# Substitutions in a nanobody designed against a DUF2294 family protein

The target is a DUF2294 family protein from a Solirubrobacterales bacterium.

Target sequence: MRVQPDPESGFSPGSHDTRGHSSSPLLEISNATVRLYKAAFGRGPTHARARFAGPDTLVVLLQDTLTVSERRLVEVGEHERLRAHRLLLHQTVETEIRAIIEQTLGRSITSLICGLDPQRDIAVEVAVLAPATHAEPEVLTPQQAGPPQG

Starting nanobody, numbered sequentially: EVQLQASGGGFVQPGGSLRLSCAASGYTISTVMMGWFRQAPGKEREFVSAIKGRDPSTTYYADSVKGRFTISRDNSKNTVYLQMNSLRAEDTATYYCAPVYGPLFFRNPEIIGYWGQGTQVTVSS

The predicted pose of the binder on its target:
């Protein structure tokens, strides 16, 4: 579990931010994924959140991802065909999704799984990561070791 | 708080050379693919060159600059470079650096969410 970032330290932000971008990797992943969705699917989600689920699993949850035409398919009961079509389209940008996560975290993905709930318009990217190769933990102590979820 | 600072631009005659630098602060770019882009007045930003972070021998170039420009990086200085040789008038532009995540980002610079400061390159006789 991440430490809460220090959002604003005053007039010289770079000089005071001792966390640097430790919480910024998850935000960068969210923001880059939103922009990728816009380029690839014509519209970006309006909400995105990236979180670890245990030490080796990252979940990126995306809300409000569907275009007008896709929402019409849901309205007429074609949501299962929409889901299948989105999963096929996802394959065309898998390289970029992997790069967003791998480059930002400095870790390799062993499995990337995507999903879509078209009626509620929620999409998810789940990345199973290779175990960390001893990136400097913020602490070598147990206070940041909330229960490992993994 | 993340800053990308491009520098090294200037005025040069056709056929001349310049070397641009993009130094990152507040952000470690050693594992990040970095790209150079340029924007001439009245035109959209366009891709110039990119270099992978983990495998910096892997480089990409726009056709218009291939053979004339060379991208490189020095991770100990958290910096990427663009060596521009045989400059032409059509290379006149503001040059920017940015993180990229693959070819879709090269083809769609508008989806890049973070840009460094640009540096002006003017090639004129």
């Amino acid at each position: 579990m991440r430490v809460q970032p220090d959002p604003e330290s005053g007039f010289s932000p770079g000089s005071h931010d001792t966390r640097g971008h430790s919480s910024s990797p998850l935000l960068e992943i969210s923001n880059a994924t939103v922009r990728l969705y816009k380029a690839a699917f014509g519209r970006g989600p309006t909400h995105a959140r990236a979180r670890f689920a245990g030490p080796d699993t990252l979940v990126v949850l995306l809300q409000d991802t569907l275009t007008v035409s896709e929402r019409r398919l849901v309205e007429v009961g074609e949501h299962e065909r929409l889901r299948a079509h989105r999963l096929l389209l996802h394959q065309t940008v898998e390289t970029e999704i992997r790069a967003i996560i791998e480059q930002t975290l400095g870790r390799s993905i062993t499995s990337l799984i995507c999903g879509l709930d078209p009626q509620r318009d929620i999409a998810v990217e789940v990345a199973v990561l290779a175990p960390a190769t001893h990136a400097e933990p913020e602490v070598l102590t147990p206070q940041q070791a909330g229960p490992p979820q993994g | 708080e993340v800053q990308l600072q491009a520098s090294g631009g200037g005025f040069v005659q056709p056929g001349g050379s310049l070397r641009l630098s993009c130094a990152a602060s507040g952000y470690t770019i050693s594992t990040v693919m970095m790209g150079w882009f340029r924007q001439a007045p009245g035109k959209e930003r366009e891709f110039v060159s990119a270099i992978k972070g983990r495998d910096p021998s892997t480089t990409y170039y726009a056709d218009s600059v291939k053979g004339r420009f060379t991208i490189s990086r020095d991770n100990s200085k958290n910096t990427v470079y663009l060596q521009m040789n045989s400059l032409r008038a059509e290379d006149t532009a503001t040059y920017y650096c940015a993180p990229v995540y693959g070819p879709l980002f090269f083809r769609n610079p508008e989806i890049i969410g973070y840009w460094g400061q640009g540096t002006q390159v003017t090639v004129s006789s």

All structures and effects on binding are computational predictions, not measurements.

## 1. G102T+I111L+I112Q

Carrying G102T+I111L+I112Q, the modelled complex appears far less stable than the starting one. Originally, the binder's CDR3 residue I111 rests against target A39 and hydrogen-bonds through its backbone to target R35, while G102 and I112 only graze the surface. The variant has no reliable pose, leaving the cause unresolved, and the start remains the running best.

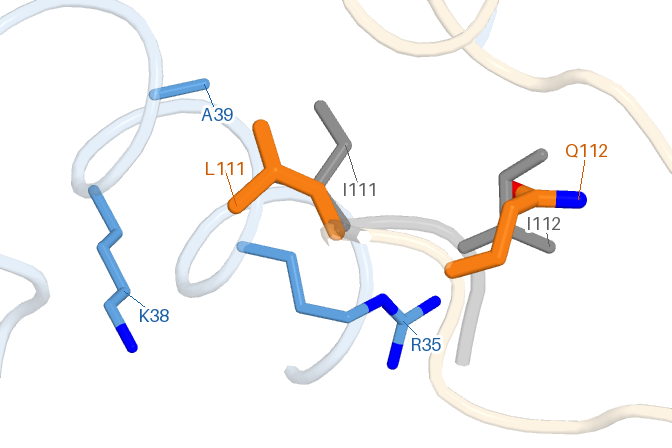
I111L and I112Q on the earlier pose, with old side chains gray, new ones orange and target R35, K38 and A39 blue. The close-ups each come from a single predicted structure, whose polar contacts are dashed; a bond that most other predictions lack is treated as absent in the text.

## 2. Y101R+I111L

The predicted interaction of the Y101R+I111L variant is far weaker than that of the running best. In CDR3, Y101 hydrogen-bonds to target E28 and lies against the target's helical residues A32, A99, I100 and Q103. Arginine plausibly suits this partly nonpolar site poorly, although the variant cannot be placed with confidence and I111L may contribute.

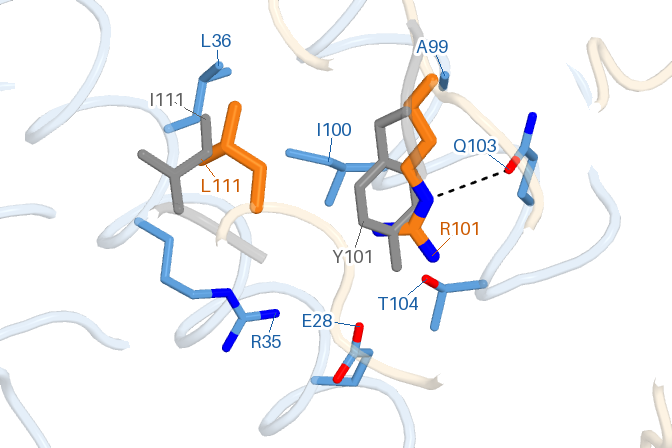
Y101R and I111L near target E28, R35, I100 and Q103.

## 3. V32Y+M33I

V32Y+M33I is expected to tighten binding, and becomes the running best. Both CDR1 positions previously only brushed target Q103. Now both side chains press against it, as does binder T31, and the I33 backbone adds a hydrogen bond to it. Enclosing this glutamine seems to outweigh a hydrogen bond lost as the pose shifts, between binder R54 and the target G106 backbone.

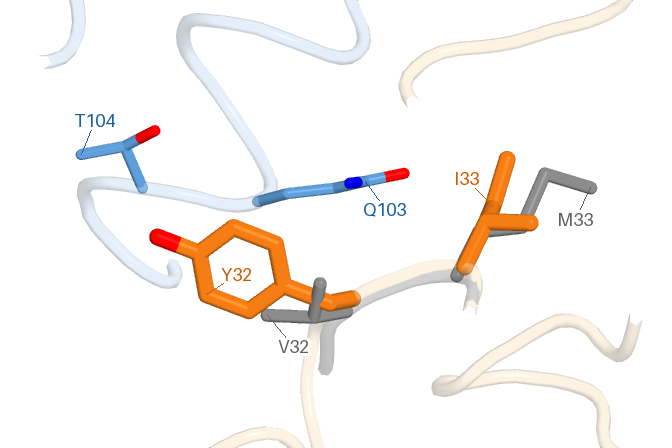
V32Y and M33I beside target Q103 and T104, with the old binder overlaid on the new pose.

## 4. I33M+L104S+I112F

The computed effect of I33M+L104S+I112F on binding is unfavorable. Methionine gives up the hold of I33 on target Q103. Serine hydrogen-bonds to target E96 but loses the leucine's nonpolar contacts with target L36, A39 and A40, and F112 makes only glancing contact. Lost packing is a likely cause, though the whole pose also differs.

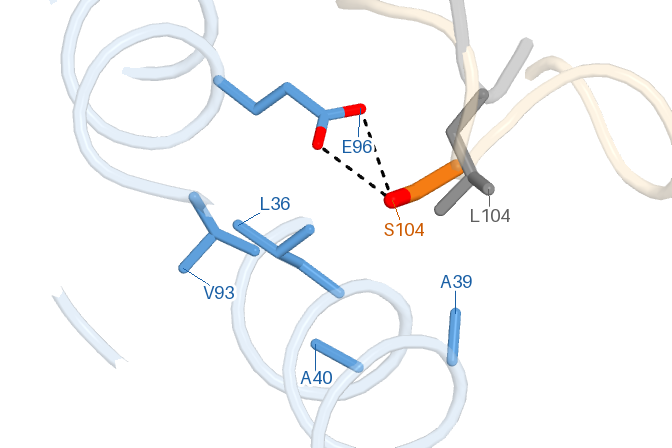
L104S among target L36, A39, A40 and E96.

## 5. T28F+F106M+I111L

With T28F+F106M+I111L, the modelled complex appears more stable than the running best, and all three substitutions are kept. Where T28 scarcely reached the target, F28 in CDR1 meets target V139, a plausible hydrophobic gain. Position 106 still makes no lasting contact, and L111 stays against target R35 and A39 without the backbone hydrogen bond.

The shifted pose brings binder Y32 and Y101 to target T104 and binder T31 to target G106, while binder L104 and F105 leave target L36. No substitution can be credited alone, but I111L is evidently tolerable here.

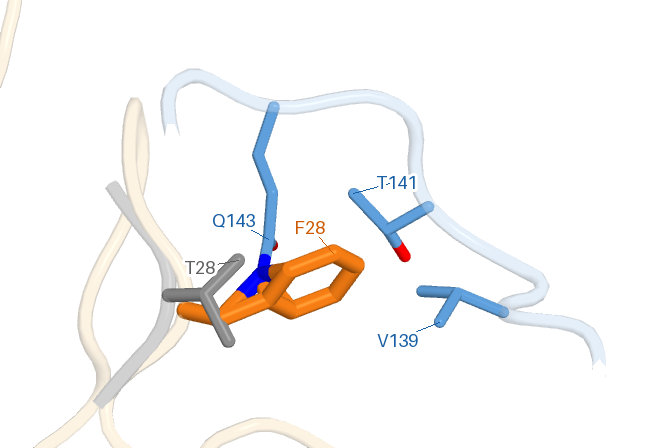
T28F near target V139, T141 and Q143, with the old binder overlaid on the new pose.

## 6. Y27R+Y101E+Y114S

The Y27R+Y101E+Y114S variant loses much predicted binding strength against the running best, and has no dependable pose. Binder Y27 and Y114 had no consistent target contact, so suspicion falls on Y101E, which removes the ring and would put a negative charge near target E28.

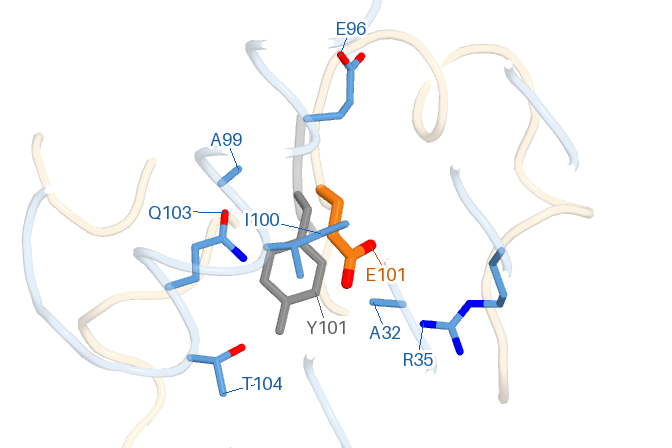
Y101E among target A32, A99, I100 and Q103.

## 7. R54L+Y101M

R54L+Y101M is predicted to leave the nanobody binding far less tightly, with no convincing pose. Binder R54 has no regular partner in the running best, which again points to position 101. Methionine is hydrophobic, but lacks both the flat ring and the hydroxyl suited to hydrogen bonding with target E28 and T104.

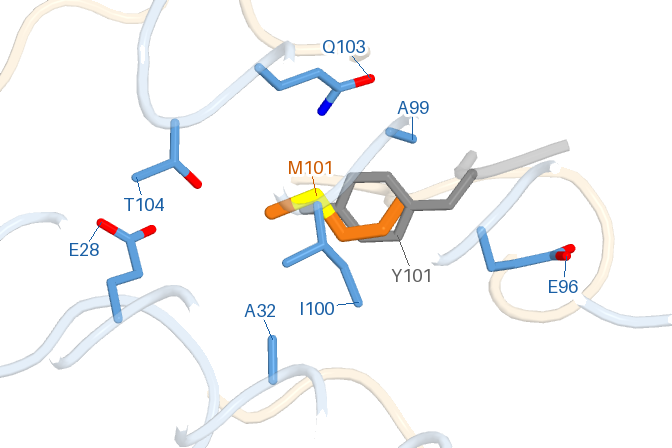
Y101M near target E28, A32, I100 and T104.

## 8. Y32R+K52D+F105W

The predicted effect of Y32R+K52D+F105W is favorable, making this the running best. R32 keeps the tyrosine's contact with target Q103, drops that with T104 and forms a salt bridge with target E28. The larger ring of W105 spans target E96 and I100, where phenylalanine covered only E96. Position 52 in CDR2 stays out of steady contact.

As the pose adjusts, binder Y101 replaces V100 in making a backbone hydrogen bond to target Q103 and loses its bond to target T104. The charge pair and broader packing may both help.

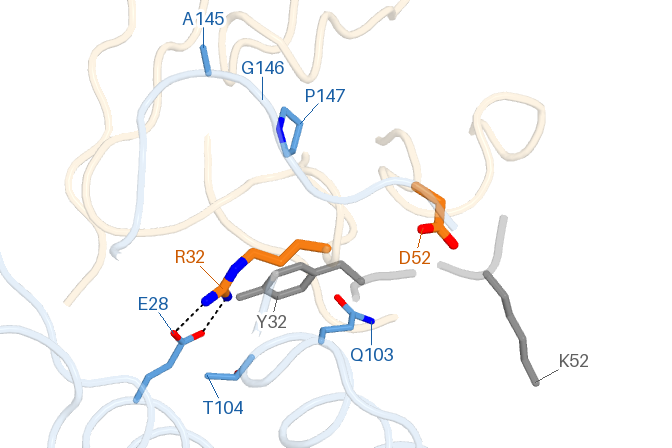
Y32R and K52D, shown with target E28, Q103 and T104.

## 9. S30Y+I33R+L111R

Carrying S30Y+I33R+L111R, the modelled complex appears far less stable than the running best, and its geometry is uncertain. Binder S30 only skimmed target P147 and P148, but both arginines replace aliphatic side chains that were in contact. R33 may crowd target Q103, and R111 may be repelled by target R35.

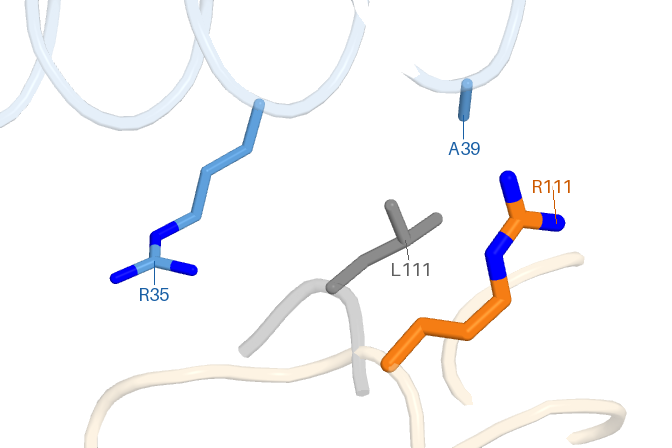
L111R overlaid on the earlier pose beside target R35 and A39.

## 10. F28I+G113S

The computed interaction of the F28I+G113S variant weakens greatly. In the running best, binder F28 lies against target P147, a typical aromatic–proline pairing that isoleucine does not maintain. S113, like the glycine, hardly meets target R35. Hydrogen bonds around target Q103 rearrange, and binder R54 gains a salt bridge to target E102. The lost ring may matter, but these mixed changes do not explain so large a decline.

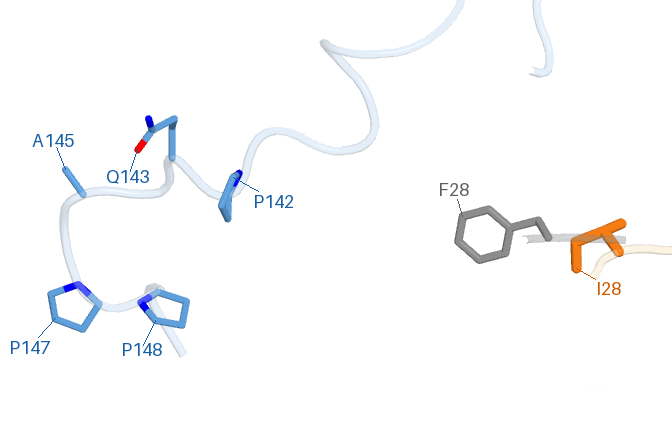
F28I near target A145, P147 and P148.

## 11. G26L+T31K+Y101V

G26L+T31K+Y101V is expected to loosen binding greatly. V101 retains packing with target A99 and I100, but no longer reaches A32 or hydrogen-bonds to E28. K31 loses the threonine's hydrogen bond to the target Q103 backbone and its contact with target G106. Position 26 remains uninvolved, so the other two substitutions are the likelier causes.

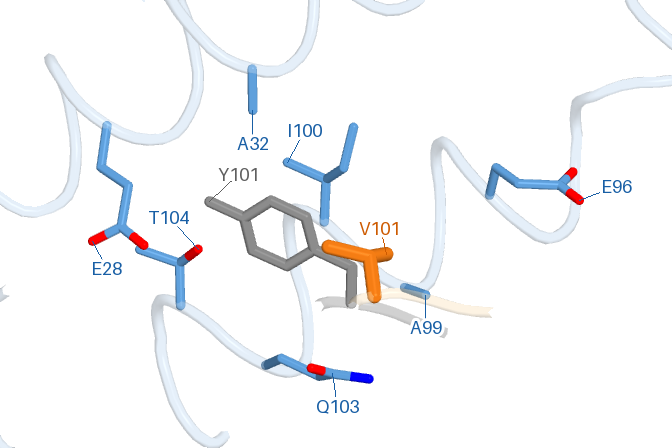
Y101V among target E28, A32, A99 and I100.

## 12. R32A+I33M+W105F

The modelled effect of R32A+I33M+W105F is strongly unfavorable. Alanine cannot form the salt bridge to target E28, M33 keeps only its backbone bond to target Q103, and F105 falls short of target I100. New contacts, including a salt bridge from binder R54 to target E102, apparently do not compensate.

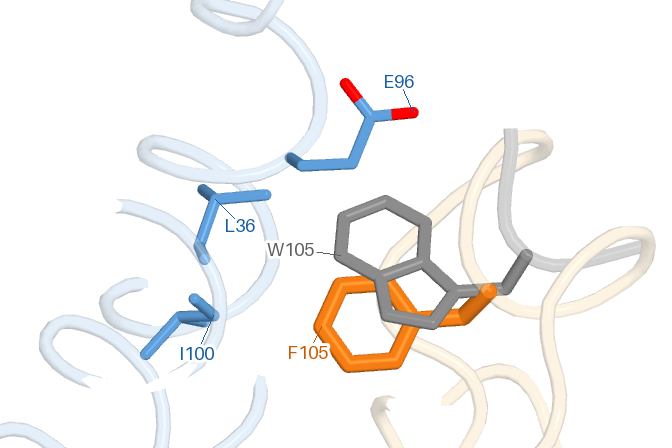
W105F beside target L36, E96 and I100.

## 13. I33D+Y101M+L104I

With I33D+Y101M+L104I, the predicted complex appears far less stable than the running best. Aspartate puts charge where isoleucine lay against target Q103, methionine removes the hydroxyl that bonded to target E28, and I104 changes the side-chain branching beside target E96. Without a trustworthy pose, these explanations remain tentative.

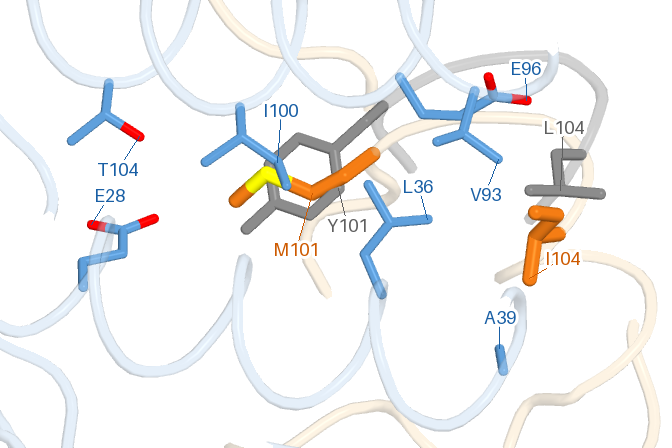
Y101M and L104I near target E28, L36, E96 and I100.

## 14. R32K+R54Y+Y101N

The R32K+R54Y+Y101N variant interacts far more weakly in the prediction and cannot be positioned reliably. Lysine preserves the charge facing target E28, while Y54 replaces an arginine that now rests on target Q103. Asparagine is probably too short and polar to reproduce the packing of binder Y101.

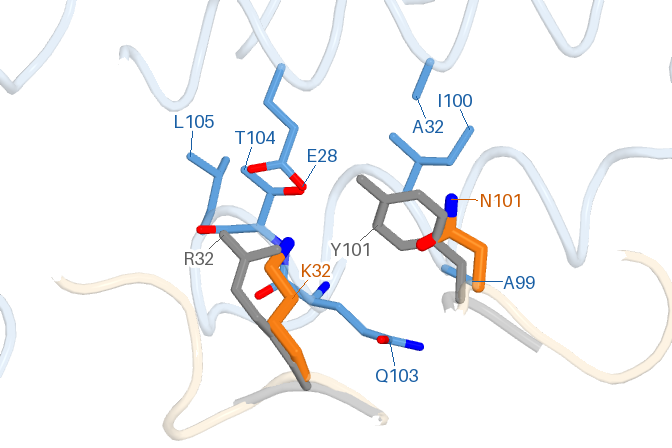
Y101N and R32K overlaid on the earlier pose near target E28, A32, I100 and Q103.

## 15. G26N+S30G+T31V

G26N+S30G+T31V is predicted to leave binding far looser, with no well-defined pose. Valine resembles T31 in shape but lacks the hydroxyl for bonding to the target Q103 backbone. Binder positions 26 and 30 made little or no contact, though removing one glycine and adding another could reshape CDR1.

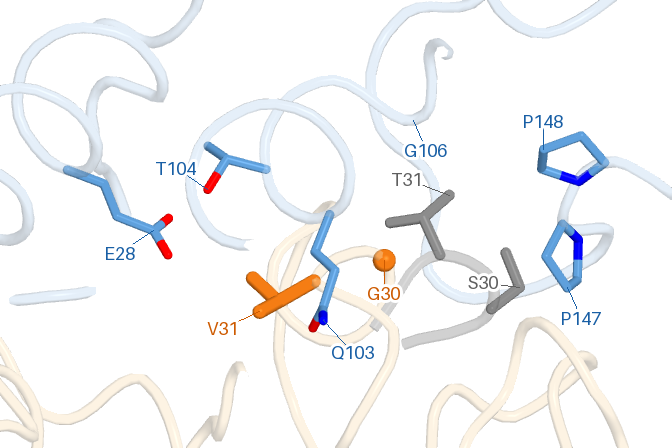
T31V and S30G overlaid on the earlier pose near target Q103, G106, P147 and P148.

## What the predictions favor

The best design is variant 8, predicted to bind far better than the start, with a confidently modelled interface. It carries T28F+V32R+M33I+K52D+F105W+F106M+I111L.

Final sequence: EVQLQASGGGFVQPGGSLRLSCAASGYFISTRIMGWFRQAPGKEREFVSAIDGRDPSTTYYADSVKGRFTISRDNSKNTVYLQMNSLRAEDTATYYCAPVYGPLWMRNPELIGYWGQGTQVTVSS

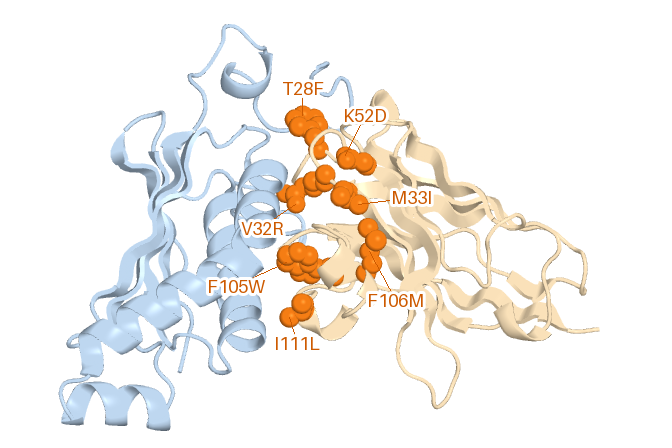
The final complex, with the target pale blue, the binder pale orange and side chains that differ from the start as orange spheres.

The predictions favor a binder whose CDR1 and CDR3 converge on target E28 and Q103, although substitutions always came in groups, so each preference is an inference. The best supported is tyrosine at binder position 101, with a ring for target A32, A99 and I100 and a hydroxyl for E28. Every variant replacing it fares far worse.

In CDR1, the favored side chains are an aromatic at 28, a small hydrogen-bond donor at 31, arginine at 32 and isoleucine at 33. In CDR3, they are leucine at 104 and tryptophan at 105 against target E96, and an aliphatic residue at 111 against target R35 and A39. The predictions argue against charge at binder positions 31, 33, 101 and 111, and against giving up established packing for an additional polar contact.